Nanobody mutations against a Rhodobacterales helix-turn-helix protein

A tyrosine on a mostly helical surface was the landmark of this site, with a methionine, small nonpolar residues and several charged side chains nearby. The target was an HTH cro/C1-type domain-containing protein from Rhodobacterales, possibly one domain of it, and the binder was a nanobody.

Target sequence: MSKKPHEETRLAKYIERRVLELKARKSQLQIAGEAGFPNANMVTMIKNGSSKLALDRVPSMARSLECDQAYLMGLA

Starting nanobody: QVQLVESGGGLVQAGGSLRLSCAASRRLSNIDAMAWFRQAPGKEREFVAKIDMSDGSTTYGDSVKGRFTISRDNAEYLVYLQMDSLKPEDTAVYYCAAIRLDGGYGYFGGPTYWGQGTQVTVSS

This is the structural model for those sequences.
Amino acid sequence: MSKKPHEETRLAKYIERRVLELKARKSQLQIAGEAGFPNANMVTMIKNGSSKLALDRVPSMARSLECDQAYLMGLA
Amino acid sequence: QVQLVESGGGLVQAGGSLRLSCAASRRLSNIDAMAWFRQAPGKEREFVAKIDMSDGSTTYGDSVKGRFTISRDNAEYLVYLQMDSLKPEDTAVYYCAAIRLDGGYGYFGGPTYWGQGTQVTVSS
């Protein structure tokens, strides 16, 4: 089985951590909705490395993950 | 304490050009990327351009691609944003950011530095 194209990126690992840190008060479905994704699977695909984060989505994703926009842009 | 200072903003007619500069108040170290963001009144802050400080690669937001160019002075953390073919929709406060990703495997980074912004107004 081949590796996912963005597996183990600093971005994927950071998003995974932020989702876990928010779990008690914000679900992954909520994060996806606030970031403007059509479904929660997009967040899963980004955090496990199956998809990259589109740069025009970085501001809304940073807002939903409650993290620094410039830092997230640096990881993307 | 480090501060980023943007300059070069102002009023310009549509179709015109401006060049923004971003300079640190003192020499920075361990900066991985420099970026420009902008925020128009009543809108969310948006990404404009980024330059990777290790290899010089650049990335642009879709709304400015082909019109704006980010560049750097190789000697220092001086970063420029050349803005051509300006439109009224480009009217915003423009912010510079310096991005530190330091923190090894499993650890996440040091502070991101932000400037206070410079106003760009494009009249029709």
């Amino acid at each position: 089985m081949s590796k996912k194209p963005h597996e183990e990126t600093r971005l994927a690992k950071y998003i995974e951590r932020r989702v876990l840190e928010l779990k008690a008060r914000k679900s992954q479905l909520q994060i996806a909705g606030e970031a403007g994704f059509p479904n929660a699977n997009m967040v899963t695909m980004i955090k496990n490395g199956s998809s990259k984060l589109a740069l025009d989505r970085v501001p809304s994703m940073a807002r939903s993950l409650e993290c620094d926009q410039a830092y997230l842009m640096g990881l993307a | 304490q480090v501060q980023l200072v943007e300059s070069g903003g102002g009023l310009v007619q549509a179709g015109g050009s401006l060049r923004l500069s971003c300079a640190a108040s003192r020499r920075l170290s361990n900066i991985d990327a420099m970026a420009w963001f902008r925020q128009a009144p009543g809108k969310e802050r948006e990404f404009v351009a980024k330059i990777d400080m290790s290899d010089g690669s650049t990335t642009y937001g879709d709304s400015v691609k082909g019109r704006f160019t980010i560049s750097r002075d190789n000697a220092e953390y001086l970063v420029y944003l050349q803005m051509d073919s300006l439109k009224p929709e480009d009217t915003a406060v423009y912010y510079c950011a310096a991005i530190r990703l330091d923190g090894g495997y499993g650890y996440f980074g040091g502070p991101t530095y932000w400037g206070q912004g410079t106003q760009v107004t494009v009249s029709s």

Every structure here was modelled, and every gain, loss or tie was a computed estimate, not a measurement. Residues are numbered sequentially along each chain, with no antibody scheme.

The binder's CDR3 surrounded that tyrosine, target Y71, while CDR2 and the framework covered target L55, R63, Q69 and M73. Each variant was made from, and compared with, the best design so far, called the template. All mutations were in the binder.

1. A97F enlarged a CDR3 alanine that grazed target A70. Predicted affinity was lower. The variant could not be placed reliably, perhaps because a phenyl ring needed more room than the base of the loop offered.

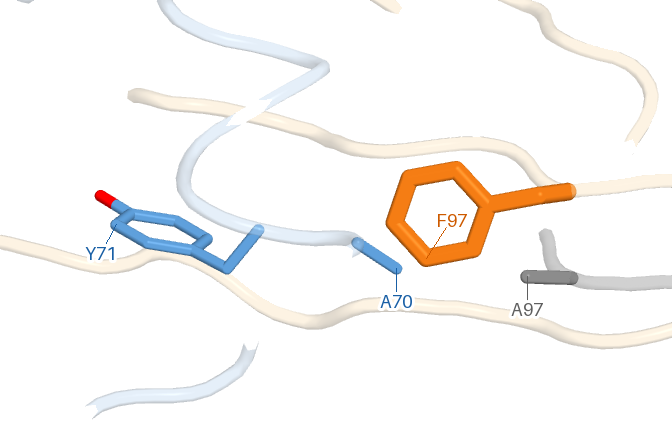
A97F beside target A70 and Y71, with the old side chain gray, the new one orange and target residues blue. Throughout, dashed lines are the polar contacts of just the one model drawn; the discussion ignores those that don't recur across predictions.

2. L101S and F108W changed CDR3 side chains that lay against the target: L101 on Y71, G74 and L75, and F108 on K13, Y14, R17 and Y71. The pair underperformed in silico, and its binding mode was uncertain. Lost leucine packing or the bulkier indole could have been responsible.

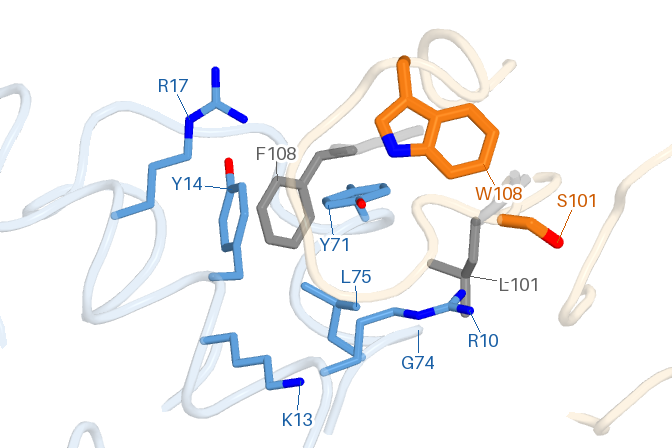
L101S and F108W, laid onto the template's pose, with target K13, Y14, R17, Y71, G74 and L75.

3. A35G removed a CDR1 methyl group that had no steady contact with the target. Computed binding stayed about level. The glycine made no lasting contact either, and the template was kept.

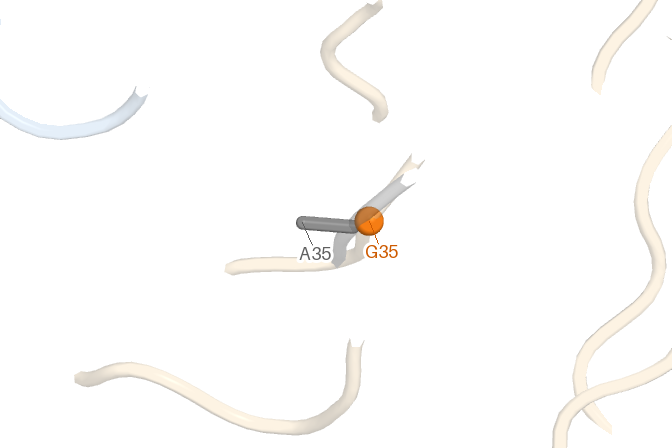
A35G, with no target residue close enough to be drawn.

4. R100S shortened a CDR3 arginine that only brushed target Y71. The variant outperformed in silico and became the template. Serine also just brushed Y71, so its own contacts did not explain the gain. Removing a positive charge may have suited a site bearing R10, K13 and R17, or let the loop settle differently: the backbone of binder L101 now hydrogen-bonded to target R10 and Y71.

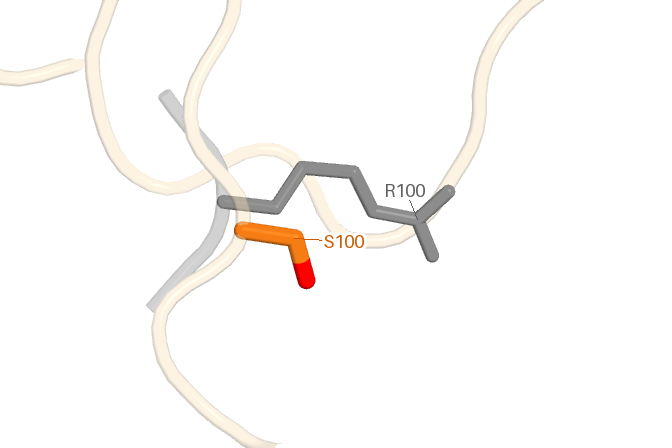
R100S, with no target residue near enough to appear.

5. K50I and L101T were made together. K50, in CDR2, had rested on target M73 and hydrogen-bonded to the backbones of M73 and A76, while L101 had covered Y71, G74 and L75. Predicted affinity was much lower, with no dependable model of the complex. Isoleucine lacks lysine's hydrogen-bonding amine, and threonine is shorter and more polar than leucine, so either could have hurt.

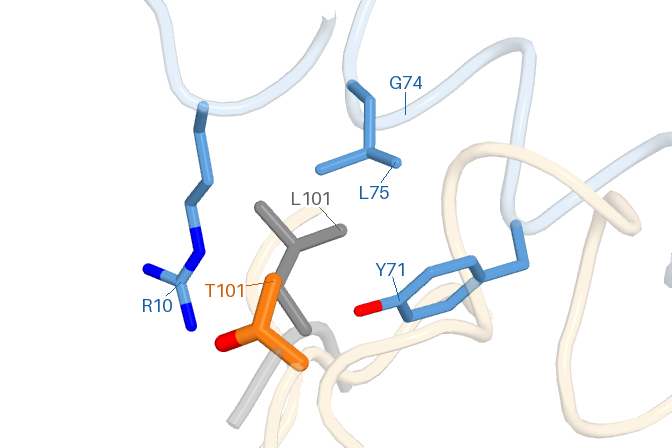
L101T, overlaid on the template's pose, with target R10, Y71, G74 and L75.

6. D102E and Y107W enlarged CDR3 residues that lightly touched target R10 and R17, respectively. Computed binding went down sharply. The complex was too uncertain to interpret, and such slight original contacts did not explain the loss from either mutation.

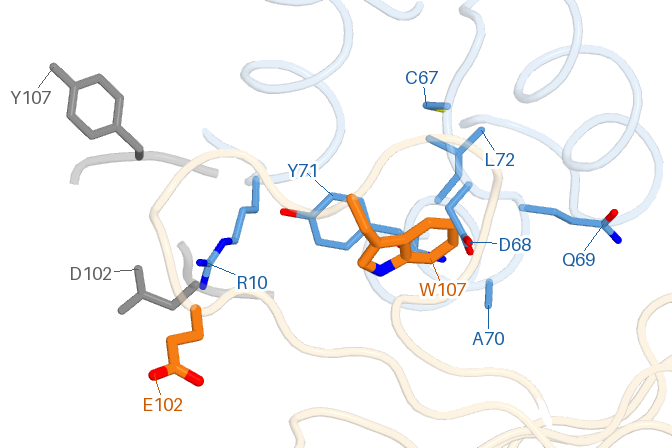
D102E and Y107W, laid onto the template's pose, with target R10 and C67 through L72.

7. G110N added a side chain to a CDR3 glycine at the edge of target Y71. This variant underperformed badly in silico and found no settled position. Glycine may have allowed a tight approach or a backbone turn that asparagine could not.

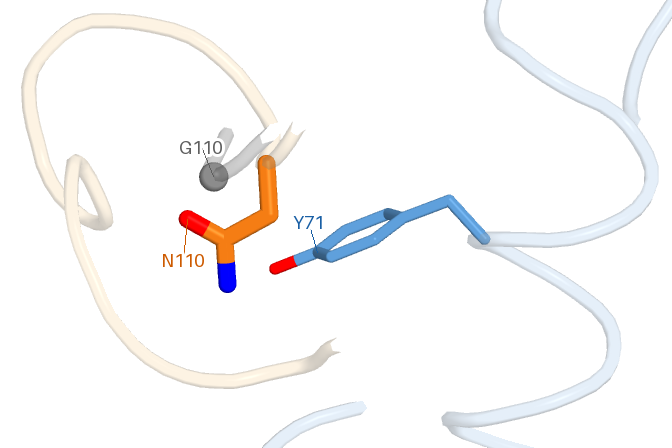
G110N next to target Y71.

8. L101S returned with T112Y, altering both the leucine over target Y71, G74 and L75 and a CDR3 threonine against target D68. Predicted affinity was far lower. No trustworthy arrangement emerged to show whether the lost nonpolar surface, the added ring or both were responsible.

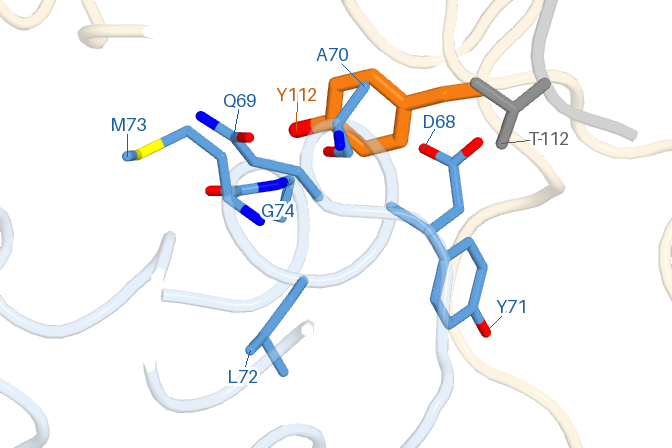
T112Y, superimposed on the template's pose, with target D68 through G74.

9. G109F replaced a CDR3 glycine whose backbone hydrogen-bonded to target Y71. Computed binding went down steeply, and the variant's placement was unclear. A backbone bond requires close approach, which a large ring probably obstructed.

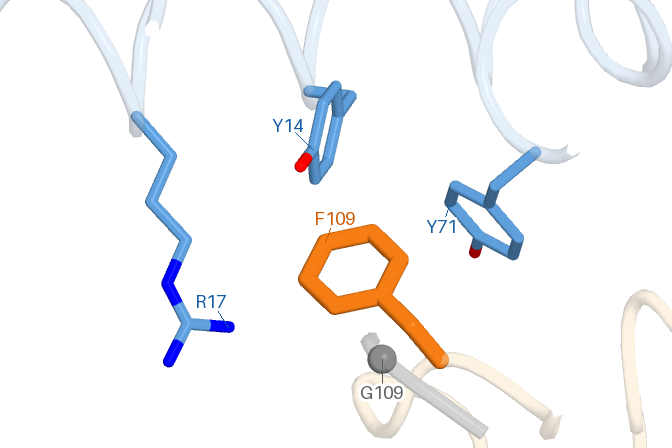
G109F with target Y14, R17 and Y71.

10. L101S was made alone, removing the leucine side chain from target Y71, G74 and L75. It underperformed by a wide margin in silico, without a reliable pose. Serine could in principle keep the backbone bonds to target R10 and Y71, so lost nonpolar packing was the likelier cause. This mutation alone could account for the loss in variant 8, leaving T112Y unresolved.

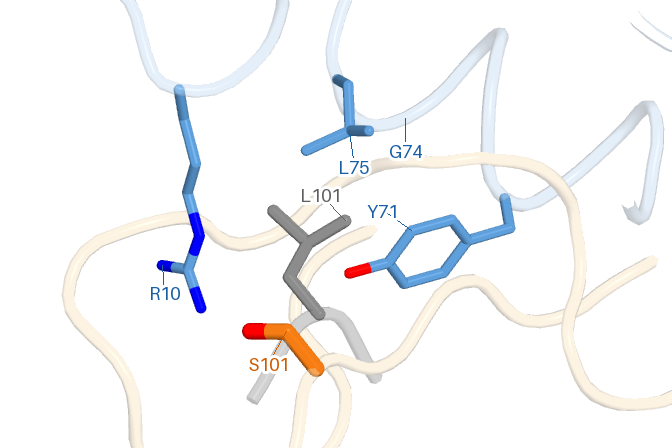
L101S, laid onto the template's pose, with target R10, Y71, G74 and L75.

11. S100L put a larger, nonpolar residue where serine skimmed target Y71. Predicted affinity was lower, and the new contacts could not be determined. Since serine had beaten both arginine and leucine, small size or polarity seemed a better explanation than loss of charge alone.

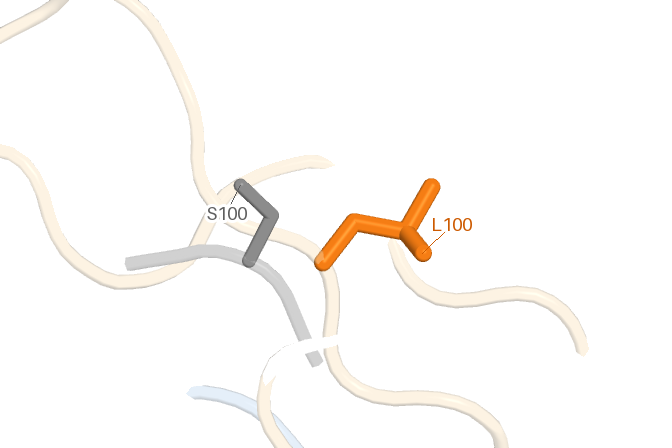
S100L, with no target residue within drawing range.

12. I99F introduced a ring where a CDR3 isoleucine sat against target A70, Y71 and G74. Computed binding went down a long way. The variant had no well-defined pose, and phenylalanine was probably too bulky for this close approach to the helix.

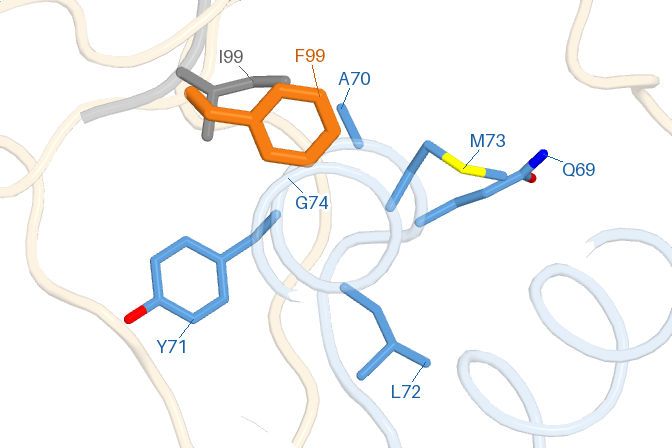
I99F, overlaid on the template's pose, with target Q69 through G74.

13. G103D placed an acid at a CDR3 position with no lasting target contact. Predicted affinity was essentially unchanged, and the template stayed. Aspartate found no steady partner, suggesting that this part of the loop lay clear of the interface.

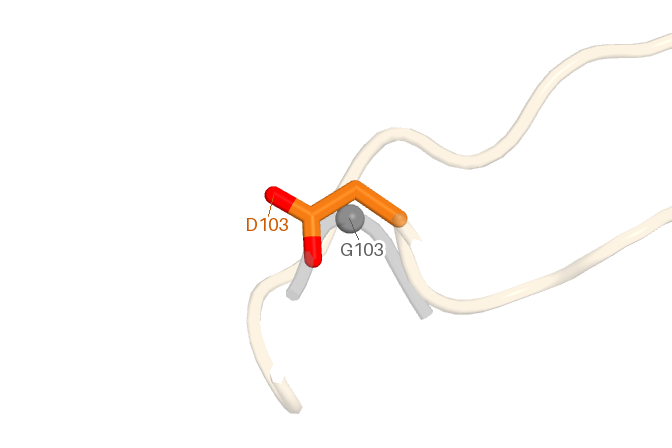
G103D, with no target residue close enough to be shown.

14. Y107R and F108G removed adjacent aromatics. Y107 had grazed target R17, and F108 had lain against R10, K13, Y14 and R17. The pair underperformed in silico and could not be positioned with confidence. Glycine gave up the ring's packing and arginine brought positive charge toward a basic helix, so either was a plausible cause.

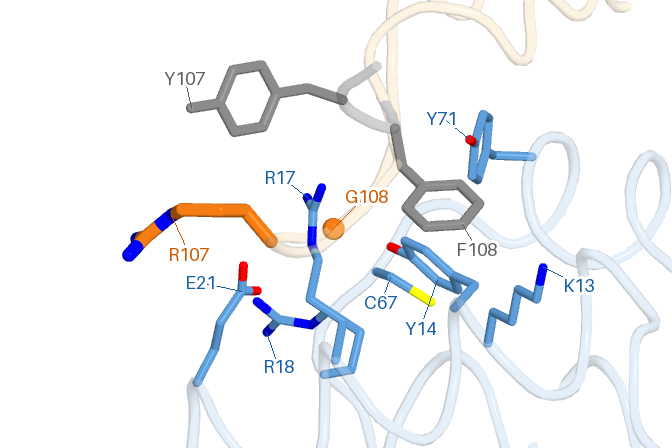
Y107R and F108G, laid onto the template's pose, with target K13, Y14, R17, R18 and E21.

15. F108R alone exchanged the ring on target R10, K13, Y14 and R17 for a positive side chain. Computed binding went down, and the modelled complex was unreliable. Phenylalanine can lie against tyrosine and the aliphatic stems of basic residues, whereas arginine probably fitted less well and met repulsion.

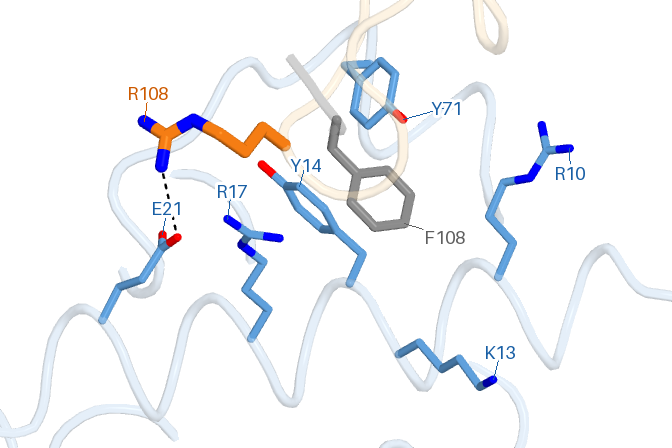
F108R among target R10, K13, Y14, R17, E21 and Y71.

16. I99V trimmed one carbon from the residue against target A70, Y71 and G74. Predicted affinity was much higher, and this became the template. Valine kept A70 and Y71 but released G74. Binder A33 and A35 gained packing on target M73, while binder F47 lost it, and binder F37 moved from target Q69 and A70 to P59. The smaller side chain may have let the nanobody reseat more comfortably, consistent with phenylalanine's poor showing here.

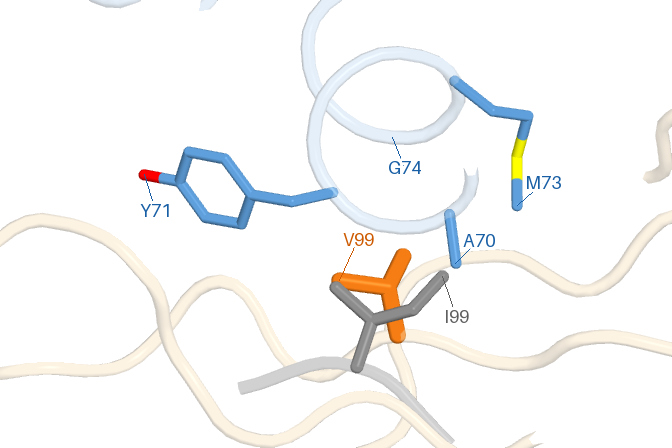
I99V with target A70, Y71, M73 and G74.

17. D52A removed a CDR2 acid that lay near the like charge of target E7. Computed binding held roughly steady, so the mutation was not kept. Alanine made no steady contact, and binder F37 regained target Q69. Relieving the repulsion was apparently not enough by itself.

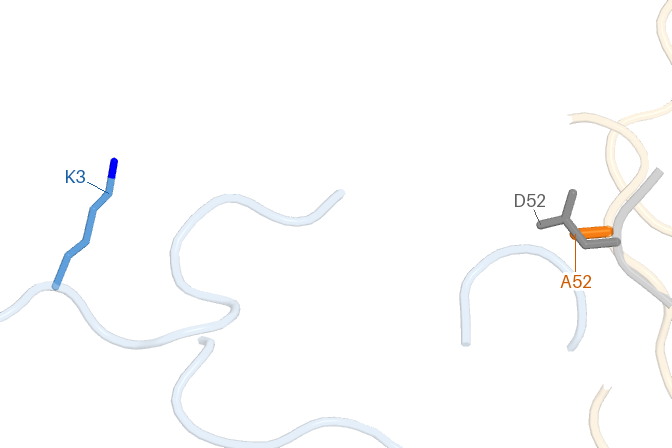
D52A with target K3.

18. A35G and D52T were combined, on a template where A35 rested on target M73 and D52 remained near target E7. The variant outperformed in silico and became the template. G35 only grazed M73, and T52 had no steady contact. Binder F47 traded target D56 for M73, binder F37 regained Q69, and binder A33 left M73. Extra room around the methionine and removal of the acid may both have helped. Neither mutation could be credited alone, since A35G had been neutral only on an earlier template and D52T was never isolated.

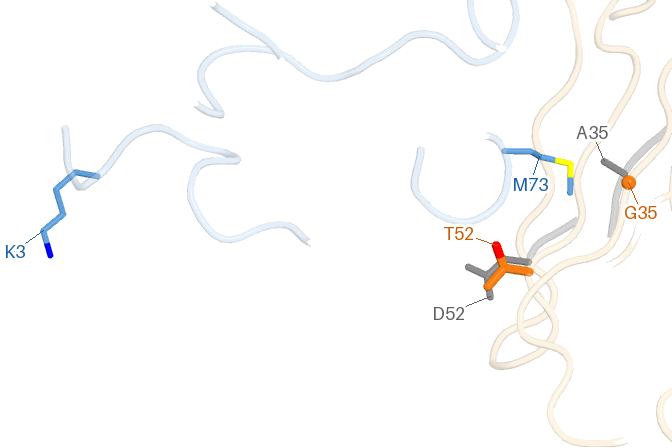
A35G and D52T with target K3 and M73.

The best design was variant 18, carrying A35G, D52T, I99V and R100S. Its predicted affinity was much higher than that of the starting nanobody, although confidence in its modelled interface was only moderate.

Final nanobody: QVQLVESGGGLVQAGGSLRLSCAASRRLSNIDAMGWFRQAPGKEREFVAKITMSDGSTTYGDSVKGRFTISRDNAEYLVYLQMDSLKPEDTAVYYCAAVSLDGGYGYFGGPTYWGQGTQVTVSS

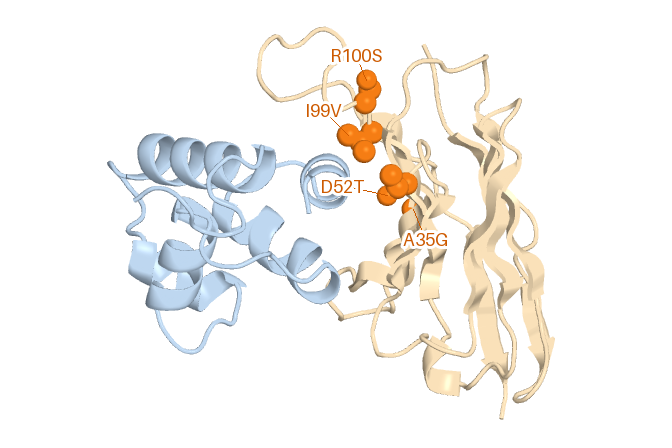
The final complex, with the target pale blue, the binder pale orange and side chains that differ from the start as orange spheres.

The predictions favored a close, uncrowded fit around target Y71. On the binder, that meant a small branched valine at 99 against A70 and Y71, leucine at 101 over Y71, G74 and L75, and phenylalanine at 108 against Y14 and R17. They also favored glycine at 109 and 110, the former hydrogen-bonding to Y71 through its backbone, and a small serine at 100. Glycine at 35 with threonine at 52 was favored as a pair.

Around target M73, the final model used binder F37, F47 and K50, with the lysine also bonding to the backbones of M73 and A76. Binder T112 and W114 hydrogen-bonded to target D68, and binder E44 and D102 formed salt bridges with target R63 and R10, respectively. None of these binder positions was changed alone, so their roles rested mainly on modelled contacts.

The predictions disfavored aromatic bulk at binder 97, 99 and 109, leucine at 100, serine at 101, asparagine at 110 and arginine at 108. Every mutation carried forward made a side chain smaller or kept it about the same size, while L101 and F108 stayed in place.